The binder covered a patch on a bacterial SMI1/KNR4 family protein where acidic strands met a glycine-rich loop carrying a leucine. Neighbouring helical segments added another glutamate and a small nonpolar surface formed by a glycine and a phenylalanine.

Target sequence: MPFNLSEEQLAHAEKEIGLKLPHEYREAMKLDNGGEASIEEDDWEFYPIKDASDRKRLSRTCNHIISETKSCGGFGNFPENALAIASNGLGDQMVFIKESGRFLDEIFLWLHETGELHKLADSFSKIEKL

Starting antibody Fv: VH: QVQLQESGPGLVKPSETLSLTCTVSGFSVSSHAWHWVRQAPGKGLEWLGVIARSGITYYNTPFTSRLTISVDTSKNQFSLKLSSVTAADTAVYYCARHYVSLILHWGQGTLVTVSS VL: EIVLTQSPDFQSVTPKEKVTITCRASQSVGSKLHWYQQKPDQSPKLLIKHAAILLSGIPSRFSGSGSGTDFTLTINSLEAEDAATYYCQQSYFAIVTFGQGTKLEIK

A model of the two together, with the target as the first chain:
Amino acid sequence: MPFNLSEEQLAHAEKEIGLKLPHEYREAMKLDNGGEASIEEDDWEFYPIKDASDRKRLSRTCNHIISETKSCGGFGNFPENALAIASNGLGDQMVFIKESGRFLDEIFLWLHETGELHKLADSFSKIEKL
Amino acid sequence: QVQLQESGPGLVKPSETLSLTCTVSGFSVSSHAWHWVRQAPGKGLEWLGVIARSGITYYNTPFTSRLTISVDTSKNQFSLKLSSVTAADTAVYYCARHYVSLILHWGQGTLVTVSS
Amino acid sequence: EIVLTQSPDFQSVTPKEKVTITCRASQSVGSKLHWYQQKPDQSPKLLIKHAAILLSGIPSRFSGSGSGTDFTLTINSLEAEDAATYYCQQSYFAIVTFGQGTKLEIK
Repeated sequence: MPFNLSEEQLAHAEKEIGLKLPHEYREAMKLDNGGEASIEEDDWEFYPIKDASDRKRLSRTCNHIISETKSCGGFGNFPENALAIASNGLGDQMVFIKESGRFLDEIFLWLHETGELHKLADSFSKIEKL
Repeated sequence: QVQLQESGPGLVKPSETLSLTCTVSGFSVSSHAWHWVRQAPGKGLEWLGVIARSGITYYNTPFTSRLTISVDTSKNQFSLKLSSVTAADTAVYYCARHYVSLILHWGQGTLVTVSS
Repeated sequence: EIVLTQSPDFQSVTPKEKVTITCRASQSVGSKLHWYQQKPDQSPKLLIKHAAILLSGIPSRFSGSGSGTDFTLTINSLEAEDAATYYCQQSYFAIVTFGQGTKLEIK
């Protein structure tokens, strides 16, 4: 069951990251913290943003974007300037890329087999979040 | 309602090829990734492989030389072929639907016995 | 290959007691660790996804915790129908592995 995310909790995550998240993404996650997308020939599950407002929400957001991005270091060549926001369950990640002190609006596919980045969309609004 | 049905011979002779088919209802076989998992009698679950929507296959390391997973979109089926079988390949074989990070919808399983 | 080692291999348990099953991964899997229940002659049933998230319809006496390499499944106040074999499964890479299983029996 999807649940909302307060501006307070989202702001806490942004403070921990040290940057504001892309506008369209942050607003979508406030309405539905998590969710799914089907893009061309693949299915994606969005990592939630951490919600520590109570114990149940904290448990349900254990796979949040900060912790999952940190664990992507285990692939060996995951980009240091990437924030992982979704997984296809086969190792690949949907990411935002940080440049010049901010996240780009574009969304990229990181392919774990090759380490390549491919542009997936110009902005989060171009992804049909289910 | 999603349903997965394994089918194939229940008895296979040693050195021959084990061949199973999973018939999918409720979804197009081309819209998801699909797993095969097996379980020898009294033993644990052993993952065999997955075929992604793209057709790329990932096989568990011991099976890379013997295992083929394929899709038949015209019959809405996917299949398993395991060559050069021995008694160690006796198991219940499950097909299952990949849902992102999960092996979520499982077939009922079919026992395949490898015996002379 | 990521090896998942469960503990214990089996346990005989009394109803209403707390049961803890552990799963240790040979390398970090983040929170990409899932728990399954399998009763005799049945297909596996997913209980917990992403280390700690209960699937819809799973009783609240089940809980999961952990990240990285060390994970725990807890059954708080065991019931007779919880006698089953439990498996952890990682999905960090495309190549999946399962733990060897933990069988729970009722005393």

Every verdict on binding here was drawn from computed assessments of modelled complexes, with neither structures nor outcomes measured. Numbering runs sequentially along each chain and follows no antibody scheme. Binder residues are marked heavy or light.

In the starting model, the heavy chain met the target's acidic strands through R53, Y99 and V100, while heavy H98 lay against the target loop at N88, G89 and L90. Light K49 and H50 engaged target E45, light S31 and K32 held target E68, and light CDR-L3 reached target F75 and L90. Each mutant was made from the best design so far, called the reference, and compared with it.

## Heavy A52D

Heavy A52D, in CDR-H2, was predicted to be severely damaging. The alanine had just grazed target L90, and with aspartate the complex could not be modelled with confidence. A carboxylate beside a leucine, on an already acidic surface, was plausibly a poor match, although there were no reliable new contacts to check that against.

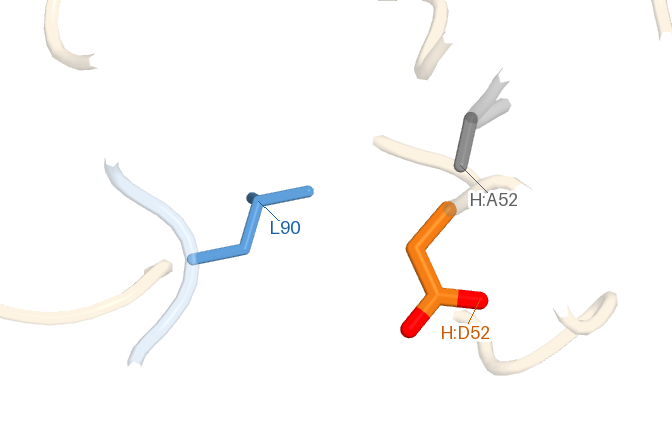
Heavy A52D beside target L90, with the old side chain in gray, the new one in orange and target residues in blue. Throughout, dashed lines are the polar contacts of just the one model drawn; the text counts only contacts that most of the models share.

## Heavy S54T

Further along CDR-H2, heavy S54T was also predicted to be damaging. The serine had made marginal contact with target E41, whereas threonine found no consistent partner. Its extra methyl group may have suited the loop less well, but so faint a contact explained little. The starting design remained the reference.

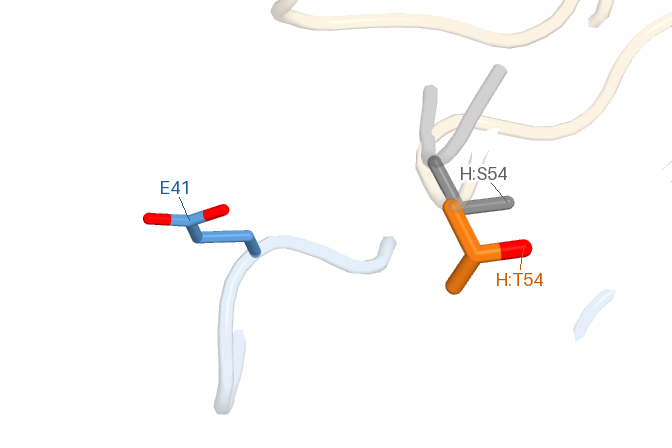
Heavy S54T with target E41.

## Light Y92F

Removing a hydroxyl in CDR-L3 with light Y92F was predicted to be advantageous. The tyrosine had hydrogen-bonded to the backbone of target S71, G74 and F75 while resting against the last two. Phenylalanine gave up those bonds and lay against all three residues.

A hydroxyl at an interface must shed water to make its bonds, so they need not bring a net gain. This helical patch seemed to prefer a plain nonpolar ring. The mutant became the reference.

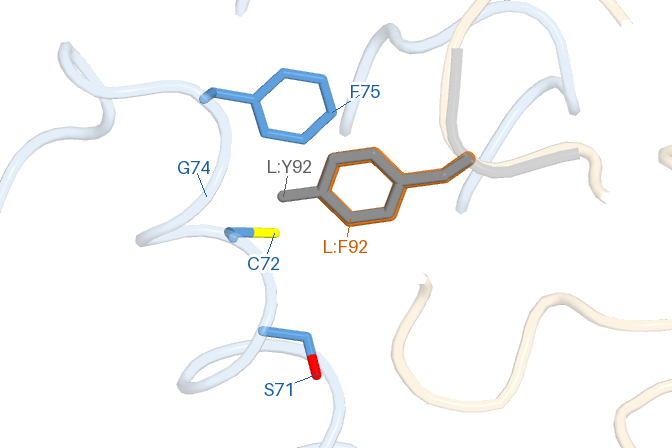
Light Y92F with target S71, C72, G74 and F75.

## Light A94K

The prediction for light A94K, also in CDR-L3, was that it would be damaging. Alanine had sat against target L90. Lysine reached instead to target H112 and E113, forming a salt bridge with the glutamate, while heavy Y58 lost its contact with target E113 and light F92 lost its contact with target G74. The new charge pair apparently did not repay the lost packing, and alanine was retained.

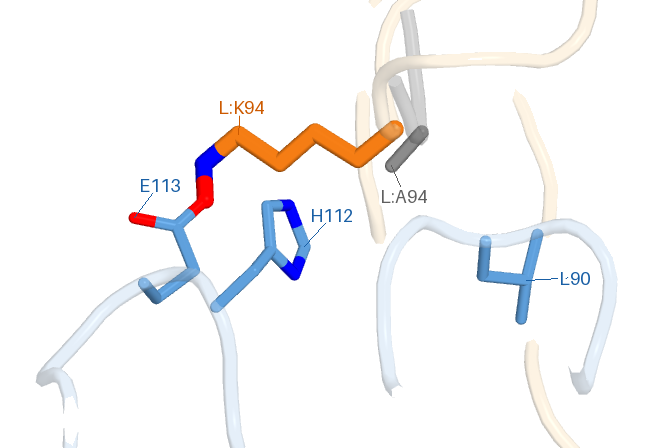
Light A94K with target L90, H112 and E113.

## Light F93G

Light F93G stripped a whole side chain from CDR-L3 and was predicted to be advantageous. The ring had leaned on target F75, while glycine only skimmed target F75, G89, L90 and G91. Light F92 also lost its contact with target S71.

These contacts did not account for the gain. Glycine can adopt backbone angles that other residues find costly, which may have let CDR-L3 settle more comfortably against the target loop. The reference now carried light Y92F and F93G.

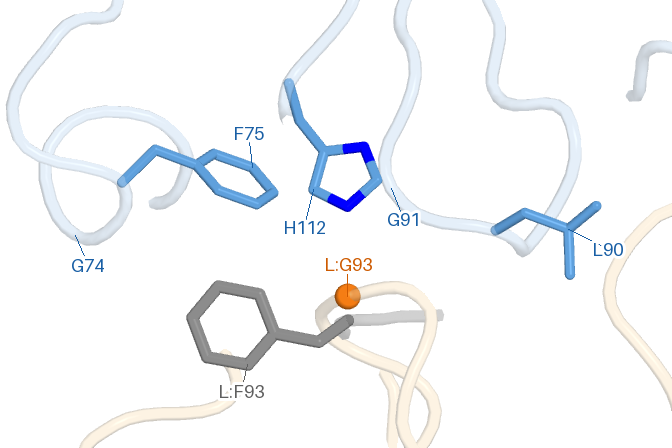
Light F93G with target G74, F75, L90, G91 and H112.

## Heavy V100G

In CDR-H3, heavy V100G was predicted to be damaging. Valine had packed against target E36 and E45, and glycine left only glancing contacts with target E45, N88 and G89. Even glutamates offer methylene groups for a nonpolar side chain to cover, so the loss probably reflected reduced packing, perhaps along with a looser loop. Valine stayed.

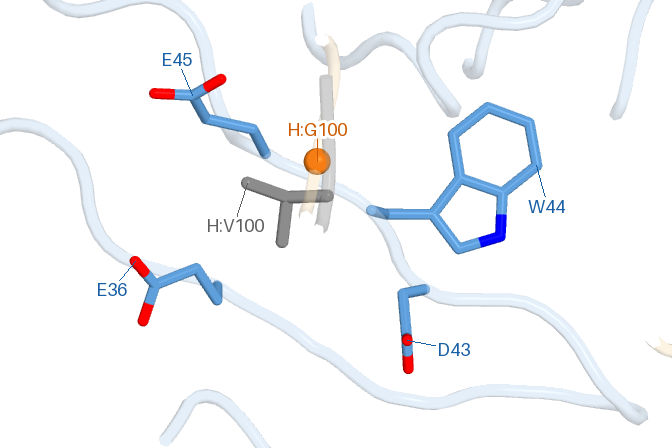
Heavy V100G with target E36, D43, W44 and E45.

## Heavy S31D

Heavy S31D, in CDR-H1, was predicted to be tolerated, leaving things essentially level. Both serine and aspartate only brushed target D43. Like charges might have repelled, but the position was probably too peripheral for that to matter. The change was not kept.

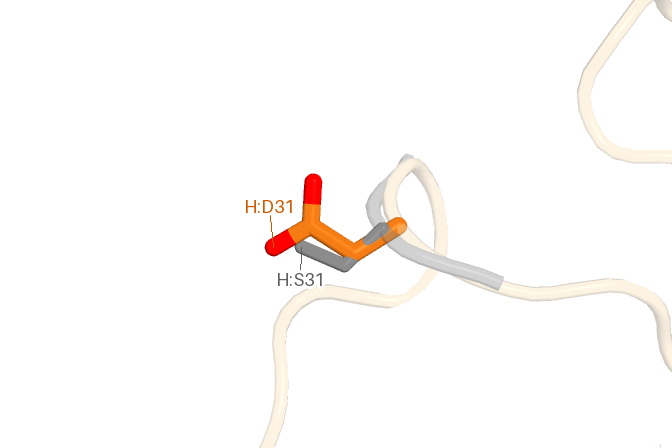
Heavy S31D, with no target residue near enough to be drawn.

## Light G93A

Adding a single methyl group to CDR-L3 through light G93A was predicted to be strongly damaging. Glycine's faint contacts with target F75, G89, L90 and G91 disappeared, and alanine made no lasting ones. Simple crowding was an incomplete explanation, since the much larger phenylalanine had been accommodated here earlier. A loop shape favoured by glycine was one possibility, with phenylalanine partly compensating through packing that alanine could not supply. The reference kept its glycine.

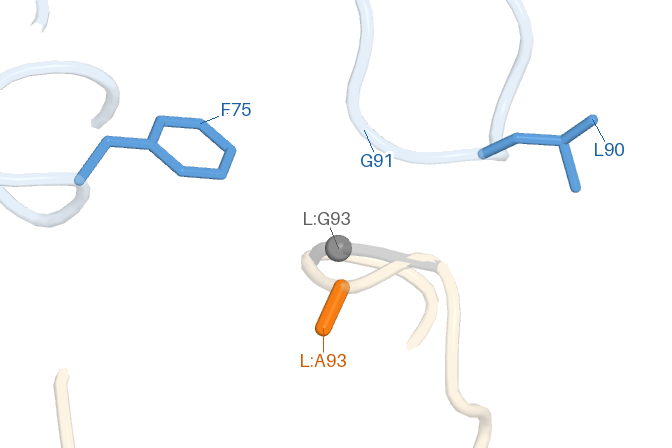
Light G93A with target F75, L90 and G91.

## Heavy A52T

Back in CDR-H2, heavy A52T was predicted to be tolerated, with no clear gain or loss. Threonine grazed target L90 much as alanine had. This suggested that the earlier trouble with aspartate came more from its charge than from a modest increase in size. Alanine remained in the reference.

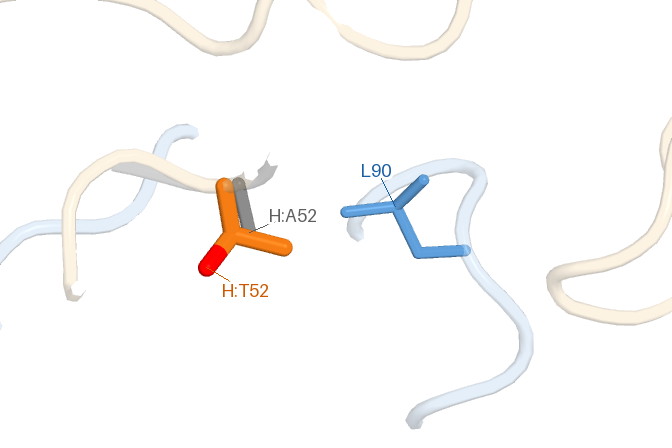
Heavy A52T with target L90.

## Light G30L

Light G30L, in CDR-L1, was predicted to be highly damaging and was dropped. Glycine had been just within reach of target S71, and the leucine mutant gave no dependable binding geometry. A bulky side chain might have crowded the target helix or distorted the loop that presented light S31 and K32 to target E68, but neither explanation could be confirmed.

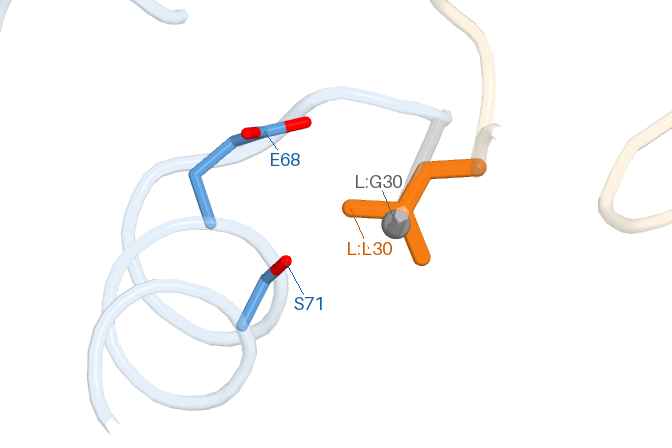
Light G30L with target E68 and S71.

## Light K49N

The framework change light K49N was predicted to be damaging. Lysine had formed a salt bridge with target E45, which the shorter, neutral asparagine did not replace with any stable contact. Heavy V100 also lost its packing against target E36. Although outside the CDRs, this lysine appeared to provide a useful countercharge to the acidic strand, and it was retained.

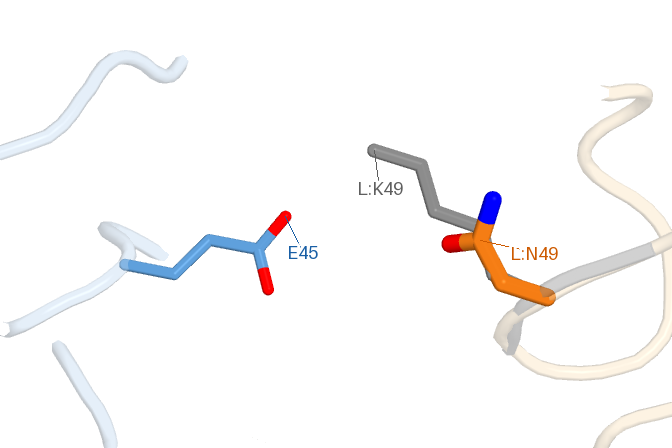
Light K49N with target E45.

## Light G30A, K32R and S91R

This mutant combined light G30A and K32R in CDR-L1 with light S91R in CDR-L3, and was predicted to be severely damaging. In the reference, light K32 hydrogen-bonded to target Y47 and paired with target E68, while light G30 and S91 lightly touched target S71 and G89, respectively.

The mutant could not be placed reliably on the target. All three changes added bulk, which may have outweighed any attraction from the extra positive charge, but none could be blamed individually. The reference stood.

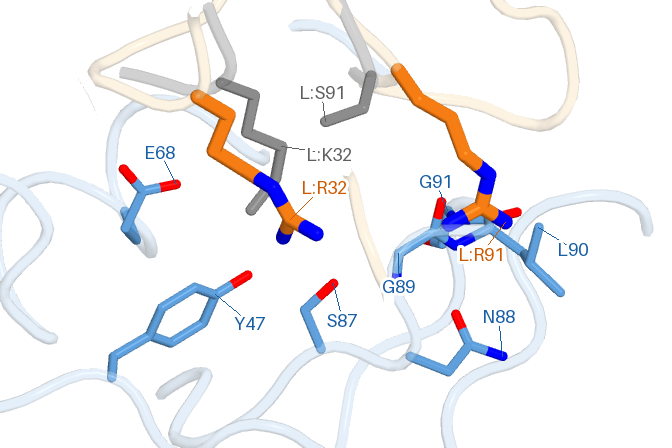
Light K32R and S91R, laid onto the reference pose, with target Y47, E68, S87, N88, G89, L90 and G91.

## Heavy Y99N

Heavy Y99N, in CDR-H3, came out about even and was thus predicted to be tolerated. The tyrosine's hydrogen bond to target E36 was lost, and asparagine had no regular contact of its own, although heavy V100 gained packing against target D43. Either the tyrosine contributed little or the neighbouring gain offset its loss. The change was not carried forward.

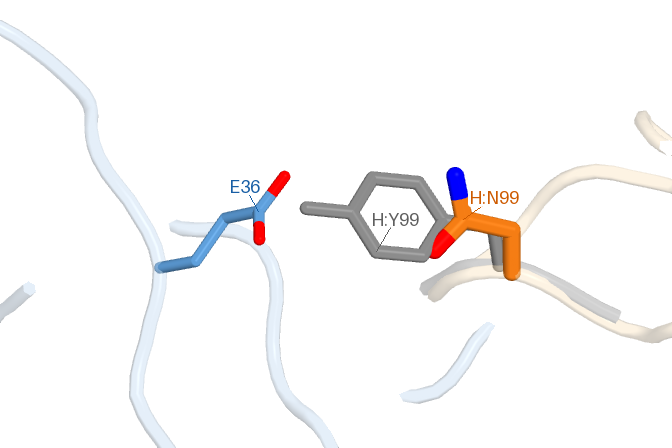
Heavy Y99N with target E36.

## Heavy Y99K and L102T, light V96W

Together, heavy Y99K and L102T in CDR-H3 and light V96W in CDR-L3 were predicted to be advantageous. Heavy K99 replaced the tyrosine's hydrogen bond to target E36 with a salt bridge. Light W96 hydrogen-bonded to the backbone of target G89, where valine had made no persistent contact. Heavy position 102 had no steady partner on the target before or after.

The surrounding packing shifted too. Heavy R53 gained a hydrogen bond to the backbone of target D42, and heavy V100 exchanged target E36 for D43 and N88. Heavy V50 lost contact with target L90, as did heavy Y58 with target H112.

A lysine facing a glutamate and an indole NH reaching a backbone carbonyl were both chemically attractive, but no mutant separated their contributions or that of the threonine. All three changes entered the reference.

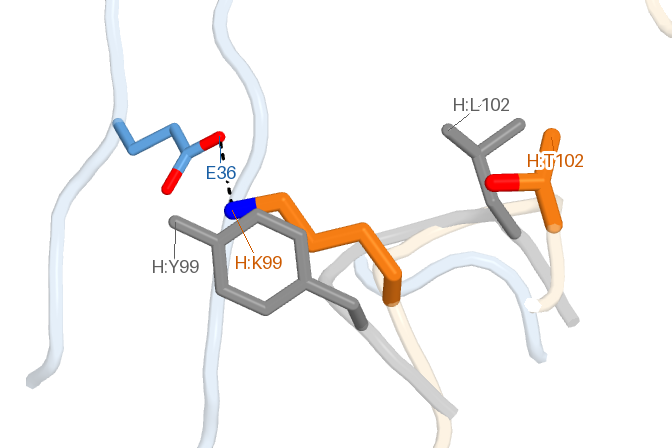
Heavy Y99K and L102T with target E36.

## Heavy I56T

Heavy I56T, in CDR-H2, was predicted to be tolerated and made no appreciable difference. Neither residue engaged the target consistently, which probably explained why a smaller, more polar side chain mattered so little. The reference was unchanged.

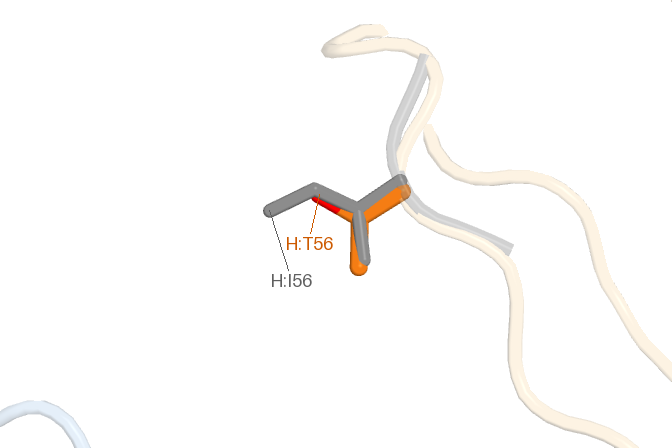
Heavy I56T, with no target residue close enough to show.

## Heavy H32Y, light F92W and G93L

Combining heavy H32Y in CDR-H1 with light F92W and G93L in CDR-L3 was predicted to be damaging. Heavy Y32 brushed target D43 just as histidine had, and light L93 kept the same faint contacts as glycine. Light W92 stayed against target F75 but traded G74 for S71 and C72.

Elsewhere, heavy H98 lost its packing against target G89, and heavy V100 lost target W44. A bulkier CDR-L3 may have unsettled the fit of CDR-H3, although the individual effects could not be separated. None of the changes was kept.

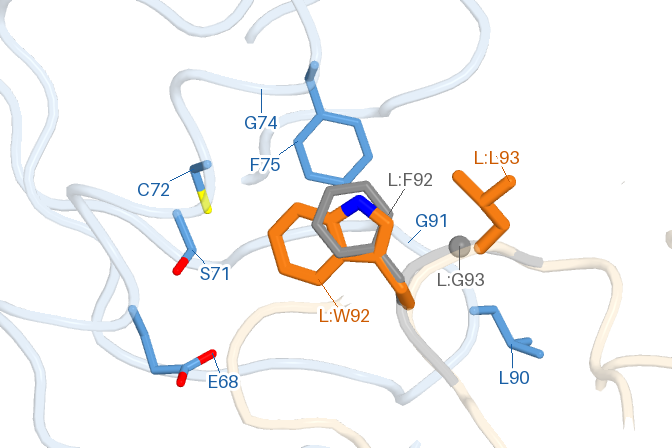
Light F92W and G93L with target E68, S71, C72, G74, F75, L90 and G91.

## Heavy A52F, K99Y and S101N

Heavy A52F in CDR-H2, with heavy K99Y and S101N in CDR-H3, was predicted to be very damaging. Locally, each new residue found partners. Heavy F52 packed against target D42 and L90, where alanine had only grazed the leucine. Heavy Y99 replaced the salt bridge to target E36 with a hydrogen bond and packing. Heavy N101 hydrogen-bonded to target E45, whereas serine had skimmed target S87 and G89.

Heavy Y58 also gained contact with target L90, but heavy H98 lost its packing against both target G89 and L90. That loss and the missing salt bridge may have outweighed the new contacts, though no single change could be held responsible. The reference was retained.

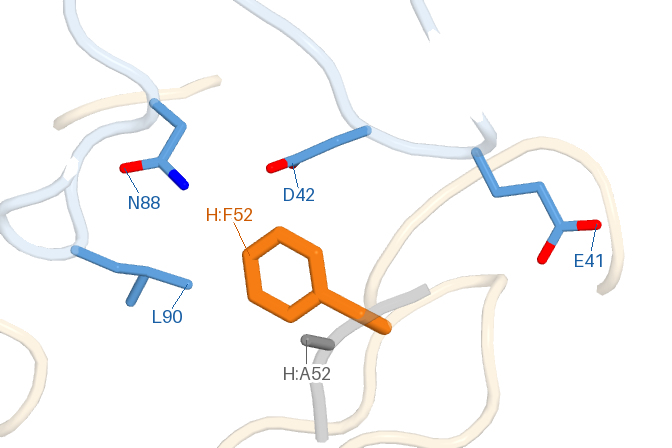
Heavy A52F with target E41, D42, N88 and L90.

## The final design and what the target favoured

The best design carried heavy Y99K and L102T with light Y92F, F93G and V96W. It was predicted to bind far better than the starting Fv, and its interface was modelled with confidence.

Final sequence: VH: QVQLQESGPGLVKPSETLSLTCTVSGFSVSSHAWHWVRQAPGKGLEWLGVIARSGITYYNTPFTSRLTISVDTSKNQFSLKLSSVTAADTAVYYCARHKVSTILHWGQGTLVTVSS VL: EIVLTQSPDFQSVTPKEKVTITCRASQSVGSKLHWYQQKPDQSPKLLIKHAAILLSGIPSRFSGSGSGTDFTLTINSLEAEDAATYYCQQSFGAIWTFGQGTKLEIK

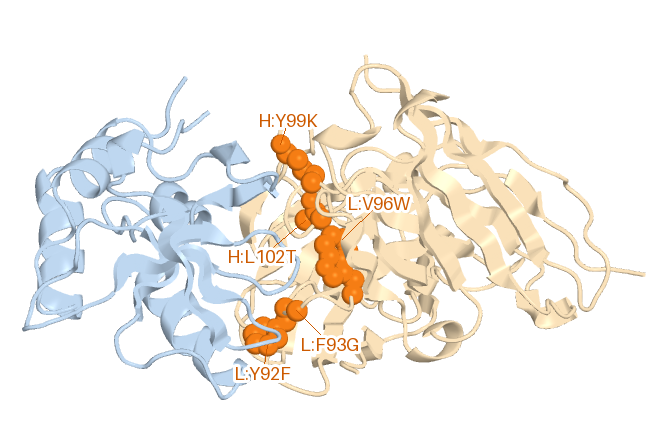
The whole final complex, with the target in pale blue, the binder in pale orange and side chains that differ from the start as orange spheres.

The predictions favoured positive side chains placed directly opposite the target's carboxylates: heavy R53 at D43, heavy K99 at E36, light K49 at E45 and light K32 at E68. Of these, only light K49 was tested alone. Beside the charge pairs, the acidic strands favoured the nonpolar bulk of heavy V100 over glycine, and the helical patch at target G74 and F75 preferred phenylalanine to tyrosine at light 92.

Around the target loop from N88 to G91, the favoured arrangement combined backbone hydrogen bonds from heavy H98 and light W96 with glycine at light 93 and alanine at light 94. Both mutants in which heavy H98 was seen to lose packing on this loop were predicted to bind less well, although each carried several changes. Heavy 31 and 56 appeared more permissive.

The predictions argued against aspartate at heavy 52, threonine at heavy 54, leucine at light 30, alanine at light 93 and lysine at light 94. Overall, they favoured a binder that paired charges along the acidic surface while keeping its close fit around target G89 and L90, and new contacts did not pay when that fit was lost.